The starting design was a nanobody directed at holo-[acyl-carrier-protein] synthase from an unclassified member of Candidatus Margulisiibacteriota.

Target sequence: MIGIDIVEVSRIKKIIDAYGDKFLKKVFSAGEIKYSTVSPEMQYQRFAVRFAAKEAVVKALGTGFRTITWKDIEIVKNDMDKPLVKLSEKASTFCEQQGIKNIHVSLSHTRNYAVANVLLEKSYQGLSQ

Starting nanobody: EVQLVESGGGLVQPGGSLRLSCAASGYTDLLIEMGWYRQAPGKGREFVAAISFLGSTRYADSVKGRFTISRDNSKNTVYLQMNSLRAEDTAVYYCAAKSLDSDTELYWGQGTQVTVSS

Folding the sequences together gives this model.
């Protein structure tokens, strides 16, 4: 299953400017906020692409309003600065029940737009390797 | 208090189309998601479609390709275009919304009946 989402950076900036920490803390982890705000000139692109990634995951899962939320999906970086999806305990349990083995993410942005592509990797049952 | 008013339900033949609307009023904070649930007789309420304040959409598998959700942020109104309707789409359709302030609560409309029958 593939999910994709595009976020206009100016629109996310308007929401962050209007609602501040109320919005940020509802959507982003402390780690995501810290990483995004380290560079003032890049912060809105960093927020936008992380939001796009969360929306792409939720879209690919196709769940209702309360099953998986944006905060259940954290974008982290590994030792090679590669973005990875980290799930909350609730989201991880849901994915296991749906036979989802891994979630892969690819992120990109320009000054004006952020895009995320997500691949849900399913577990194979009964297949020879 | 957030109020959600649905309209557009009715009786339609199989293969037909309907367009539902839901207008929100009384909100004091951003409505971060709006969408639709449905409840058939004798069944639980099930998710149909949702759209975020930035326009990202998601659908239950049972309606993908047939239903389209859209949102007019200037009016805080959400629409559900339902095409290729089937008997199993018969249900009371409820508008739902989630506010930025709400941790877990959804606001619900009163529901509008959709009946698909020959």
């Amino acid at each position: 299953m593939i999910g994709i989402d595009i976020v206009e950076v100016s629109r996310i900036k308007k929401i962050i400017d209007a609602y501040g920490d109320k919005f940020l803390k509802k959507v982003f982890s402390a780690g995501e906020i810290k990483y995004s705000t380290v560079s003032p000139e890049m912060q809105y692109q960093r927020f936008a692409v992380r939001f796009a990634a969360k929306e792409a995951v939720v879209k690919a899962l196709g769940t209702g309003f309360r099953t998986i939320t944006w905060k259940d999906i954290e974008i982290v970086k590994n030792d090679m600065d590669k973005p990875l999806v980290k799930l909350s305990e609730k989201a991880s349990t849901f994915c296991e029940q749906q036979g989802i083995k891994n979630i892969h993410v690819s992120l990109s942005h320009t000054r004006n737009y952020a895009v995320a592509n997500v691949l849900l990797e399913k577990s194979y049952q009964g297949l020879s390797q | 208090e957030v109020q959600l008013v649905e309209s557009g339900g009715g009786l339609v033949q199989p293969g037909g189309s309907l367009r539902l609307s839901c207008a929100a009023s009384g909100y004091t904070d951003l409505l971060i998601e709006m969408g639709w649930y449905r409840q058939a007789p004798g069944k639980g309420r099930e998710f149909v479609a949702a759209i975020s304040f930035l326009g990202s959409t998601r659908y239950a598998d049972s309606v993908k390709g047939r239903f389209t959700i859209s949102r007019d942020n200037s009016k805080n109104t959400v629409y559900l275009q339902m095409n290729s309707l089937r008997a199993e789409d018969t249900a009371v359709y409820y508008c739902a919304a989630k506010s930025l302030d709400s941790d877990t609560e959804l606001y619900w409309g009163q529901g509008t009946q959709v009946t698909v029958s020959s």

Residues are numbered sequentially along each chain, not by an antibody scheme. All structures and effects on binding described here were computed, and none has been tested experimentally.

The nanobody lay across a largely helical surface and an adjoining loop. Its L30, F53 and L100 met a hydrophobic patch formed by target I15, Y19, F23 and F51, while its E33, Y37, F47, A50 and L106 surrounded F65 in the target loop. Binder D29 and D101 formed salt bridges with target K22, and binder S52 and S56 hydrogen-bonded to target E55 and D5, respectively.

The first trial, R58→N in CDR2, yielded a tighter predicted binder than the starting design. The arginine had rested against target V58 and K59 and hydrogen-bonded to the T63 backbone. Asparagine kept only the K59 contact, although binder I32, Y37 and L54 gained contacts elsewhere. Removing a positive charge beside a lysine may have outweighed the lost hydrogen bonds, here and at binder S52 and F53. This variant became the baseline, the design on which further mutations were made.

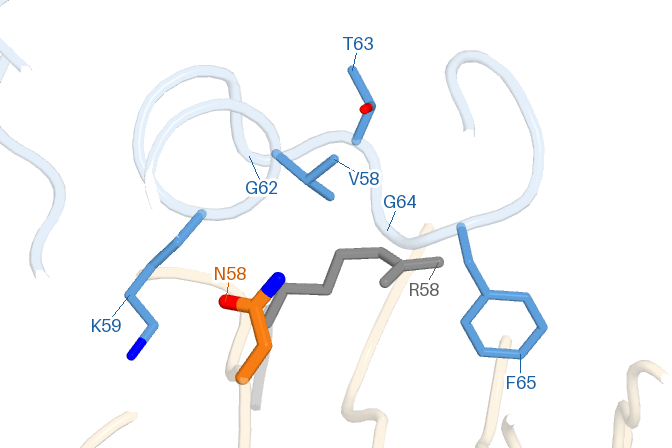
R58→N beside target V58, K59 and T63, with the old side chain gray, the new one orange and target residues blue. These views use one predicted model apiece and draw its polar contacts as dashes; a bond that most other predictions lack is treated as absent in the text.

According to the prediction, A96→M in CDR3 bound worse than the baseline. The alanine had touched target F65, but methionine found no stable contact, and binder A50 also lost its hold on that ring. The longer side chain probably did not fit the space around F65, and it was not kept.

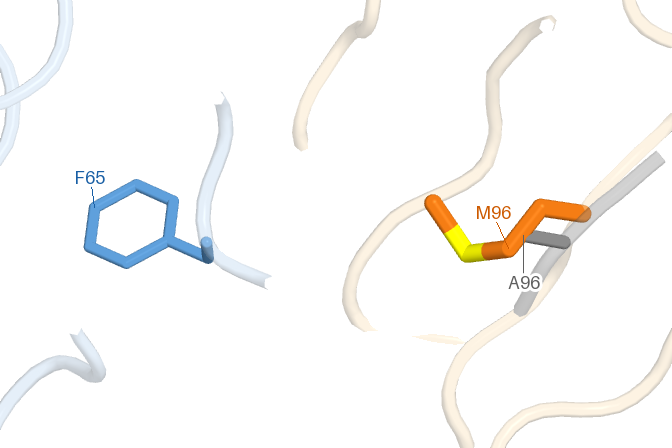
A96→M with target F65.

With S102→A in CDR3, modeled binding was on par with the baseline, which stayed in place. Both residues hydrogen-bonded to target K26 through their backbone, so the serine hydroxyl appeared dispensable.

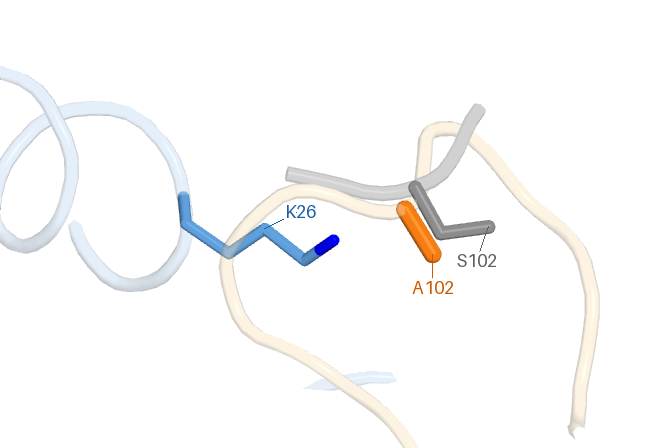
S102→A with target K26.

Between the baseline and M34→Y in CDR1, the prediction favored the baseline by a wide margin. The methionine had only grazed target F65, and the variant could not be placed reliably on the target. Position 34 usually points into a nanobody's core, so tyrosine may have disturbed the support beneath the binding loops.

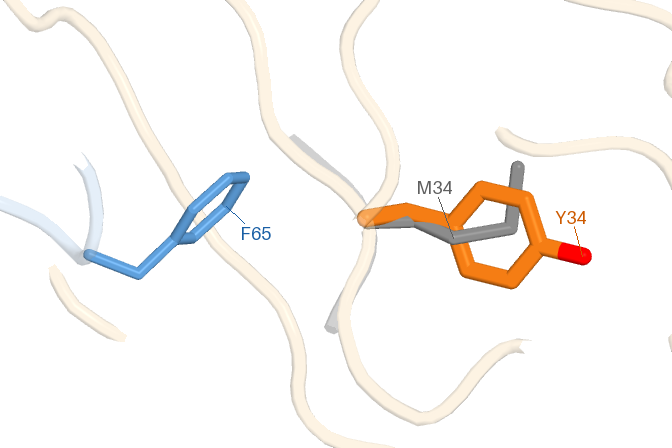
M34→Y with target F65.

I32→L, also in CDR1, yielded a tighter computed binder. Isoleucine had lain against target K26 and W70. Leucine kept both and reached F23, while the backbone of binder F53 regained a hydrogen bond to target R11. Moving the branch one carbon outward apparently suited this aromatic surface, and the mutation was carried forward.

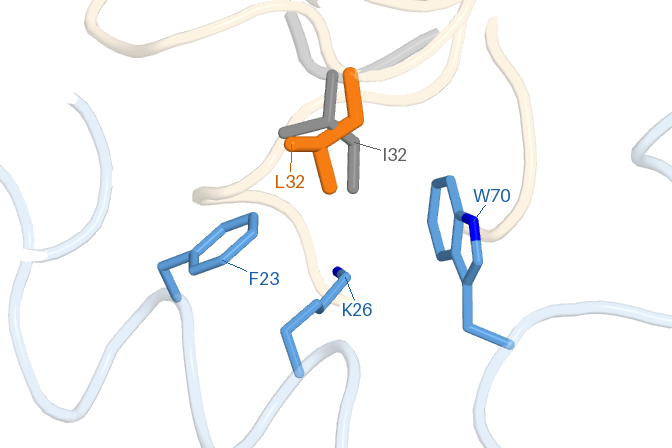
I32→L among target F23, K26 and W70.

The CDR3 variant D101→E was predicted to bind no differently from the baseline. Glutamate preserved the salt bridge to target K22 and added some packing against it. A flexible lysine can presumably meet an acid of either length, and the aspartate was retained.

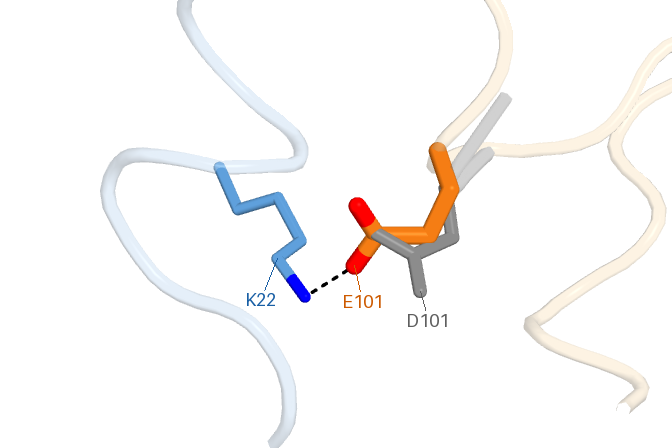
D101→E with target K22.

For L54→Y in CDR2, modeled binding was far weaker than the baseline's. Leucine had nestled among target R11, I12 and F51, with a backbone hydrogen bond to R11. Tyrosine reached V7 and hydrogen-bonded to D5, but gave up both I12 and the backbone bond. The new polar contact seemed a poor exchange for the fit of a compact aliphatic side chain, so leucine stayed.

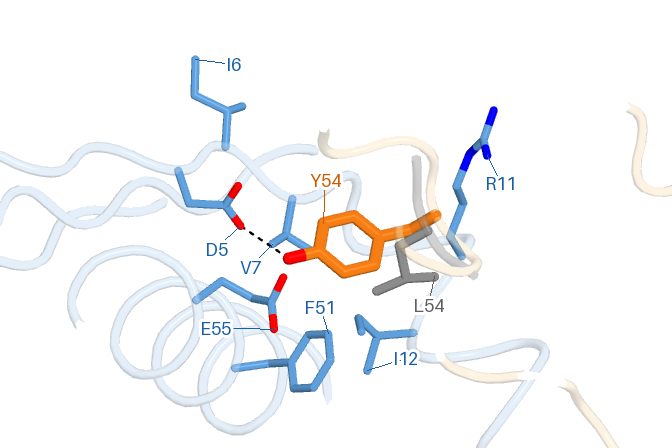
L54→Y among target D5, V7, R11, I12 and F51.

Of the baseline and S52→N in CDR2, the better predicted binder was the variant. The serine by then only brushed target E55, whereas asparagine hydrogen-bonded to it. The longer reach of the amide likely explained the gain, which came despite the loss of the bond between binder F53 and target R11. Asparagine joined the baseline.

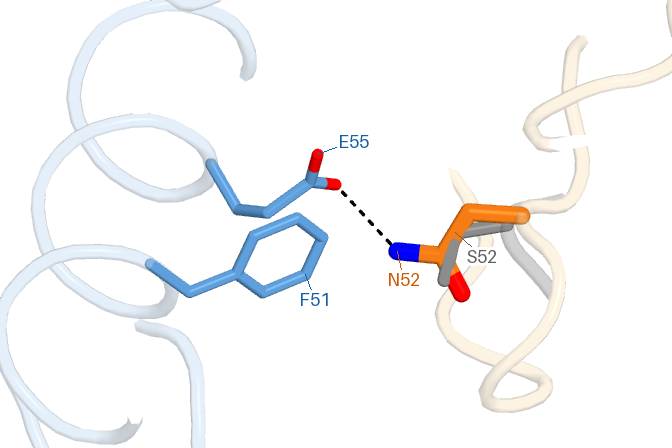
S52→N near target F51 and E55.

E33→A + K98→L, in CDR1 and CDR3, yielded a tighter binder in the model. Alanine kept the glutamate's contact with target F65, and leucine touched both F65 and W70 where lysine had touched only W70. Binder Y37, A50 and A96 also closed around F65, although binder S99 and D101 lost polar links to target K26 and K22. Replacing two charges with nonpolar groups plausibly suited these rings, but neither mutation could be credited alone. Both were carried forward.

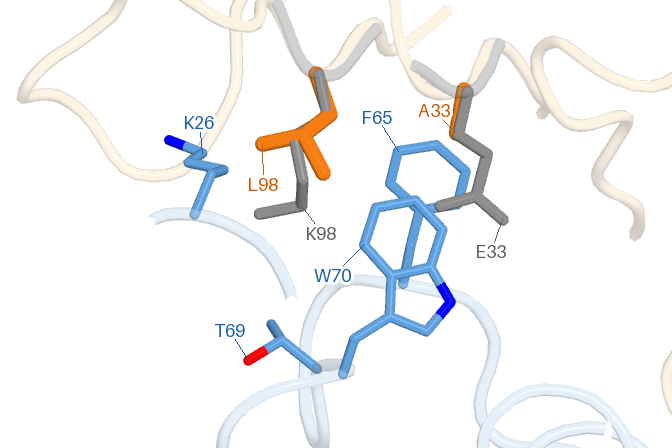
E33→A + K98→L near target K26, F65 and W70.

By prediction, T57→P in CDR2 bound about as well as the baseline and was not adopted. Both residues made only glancing contact with target K59, suggesting that the position contributed little.

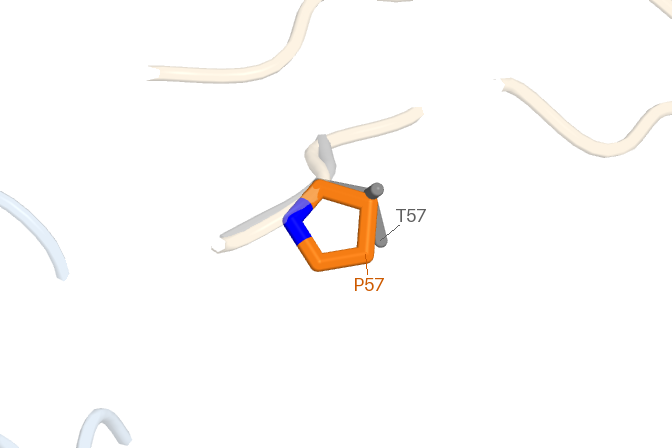
T57→P, with no target residue close enough to be drawn.

The expected binding of T104→D in CDR3 matched that of the baseline. Threonine had no lasting target contact, and aspartate formed a salt bridge with target K26. Exposed ion pairs often barely repay the cost of shedding water, which may explain the result. Threonine remained.

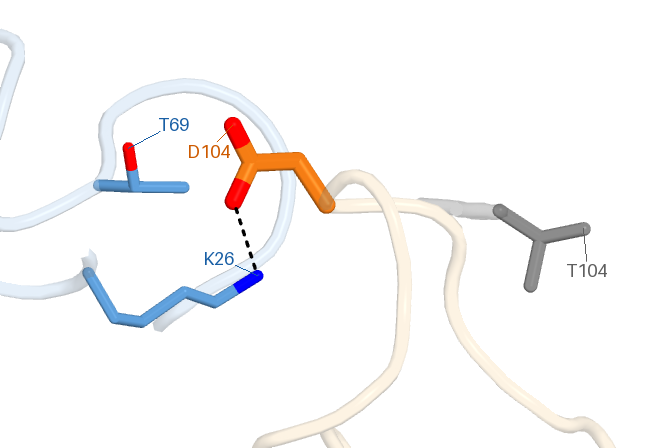
T104→D near target K26 and T69, with the old binder laid onto the new pose.

Between the baseline and the neighboring mutation D103→G, the prediction favored neither. Aspartate had made no consistent contact, while glycine hydrogen-bonded to target K26 through its backbone, and binder L98 also reached that lysine. Added loop flexibility may have offset these contacts, and the baseline stood.

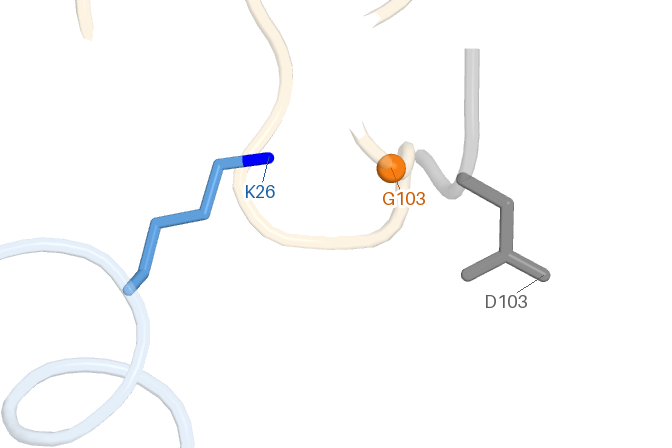
D103→G with target K26.

A50→F + L54→F, both in CDR2, yielded a looser predicted binder. F50 still touched target F65, but binder Y37 and A96 no longer packed against that ring. F54 kept target R11, I12 and F51 and traded V7 for I15. Crowding around F65 was one possible cause and an aromatic ring at 54 another, and the trial could not separate them. Neither mutation was kept.

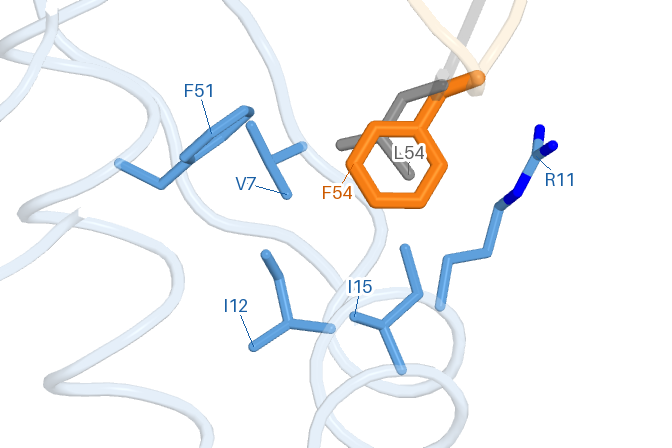
L54→F among target V7, R11, I12, I15 and F51.

According to the model, L30→S + S99→Q, in CDR1 and CDR3, bound worse than the baseline. Serine at 30 retained target Y19 but lost I15, and the salt bridge to target K22 passed from binder D29 to D101. Position 99 only skimmed target K26 before and after. Reduced hydrophobic cover was a plausible cause, though the mutations were not tried separately. Both were dropped.

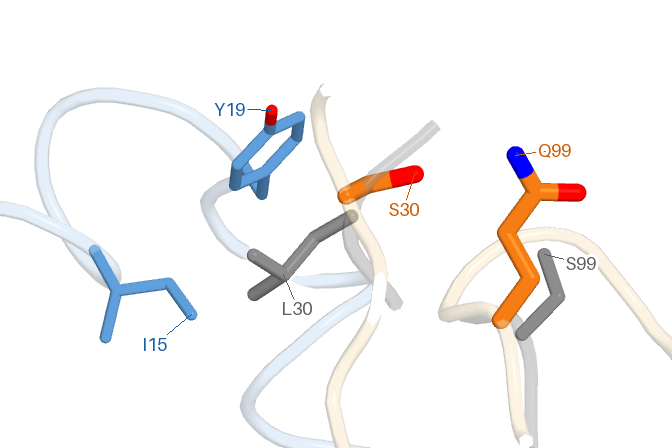
L30→S + S99→Q, with target I15 and Y19.

For Y59→S in CDR2, computed binding was level with the baseline, which was retained. Neither side chain engaged the target in any sustained way, consistent with a position outside the interface.

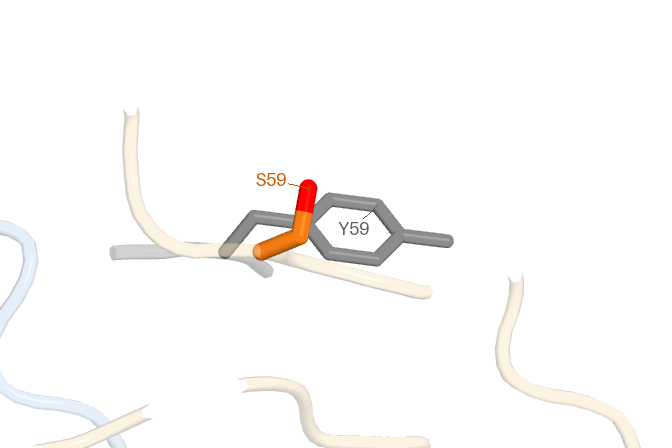
Y59→S, with no target residue close enough to be drawn.

Of the baseline and G35→W in CDR1, the better predicted binder was the baseline. Glycine had sat just within reach of target F65. Tryptophan made no stable contact, binder A33 and Y37 lost their packing against F65, and Y37 lost its hydrogen bond to that residue's backbone. The indole probably filled space that the target's ring needed.

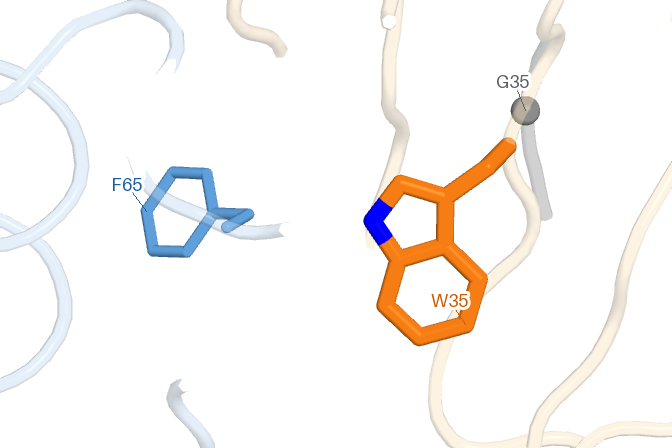
G35→W with target F65.

The best design overall therefore carried I32→L + E33→A + S52→N + R58→N + K98→L. It was predicted to bind far better than the starting nanobody, with a confidently modeled interface.

Final nanobody: EVQLVESGGGLVQPGGSLRLSCAASGYTDLLLAMGWYRQAPGKGREFVAAINFLGSTNYADSVKGRFTISRDNSKNTVYLQMNSLRAEDTAVYYCAALSLDSDTELYWGQGTQVTVSS

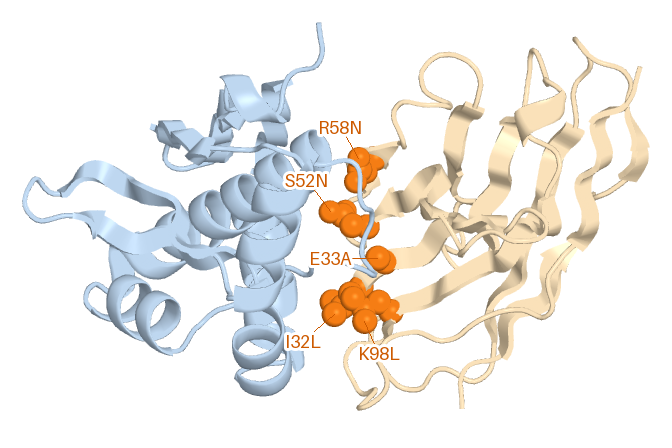
The final complex, with the target pale blue, the binder pale orange and side chains that differ from the start as orange spheres.

For this target, the predictions favored a roomy, largely nonpolar cradle for F65. In the best design, small binder residues at 33, 35, 50 and 96 left space for the ring, L98 and L106 flanked it, and Y37 hydrogen-bonded to the target loop's backbone. Binder L30, L32, F53 and L100 covered the hydrophobic surface running from target I15 and Y19 through F23 to W70, while L54 fitted among target V7, R11, I12 and F51. The preferred polar residues were neutral amides, with binder N52 donating a hydrogen bond to target E55 and N58 replacing a positive charge beside target K59.

The predictions argued against bulkier side chains at binder positions 34, 35 and 96 and against tyrosine at 54. Less certainly, because these came in pairs, they disfavored phenylalanine at 50 or 54 and serine at 30. Single changes at 57, 59 and 101 to 104 brought no clear predicted benefit, even when they added a salt bridge or hydrogen bond to target K26.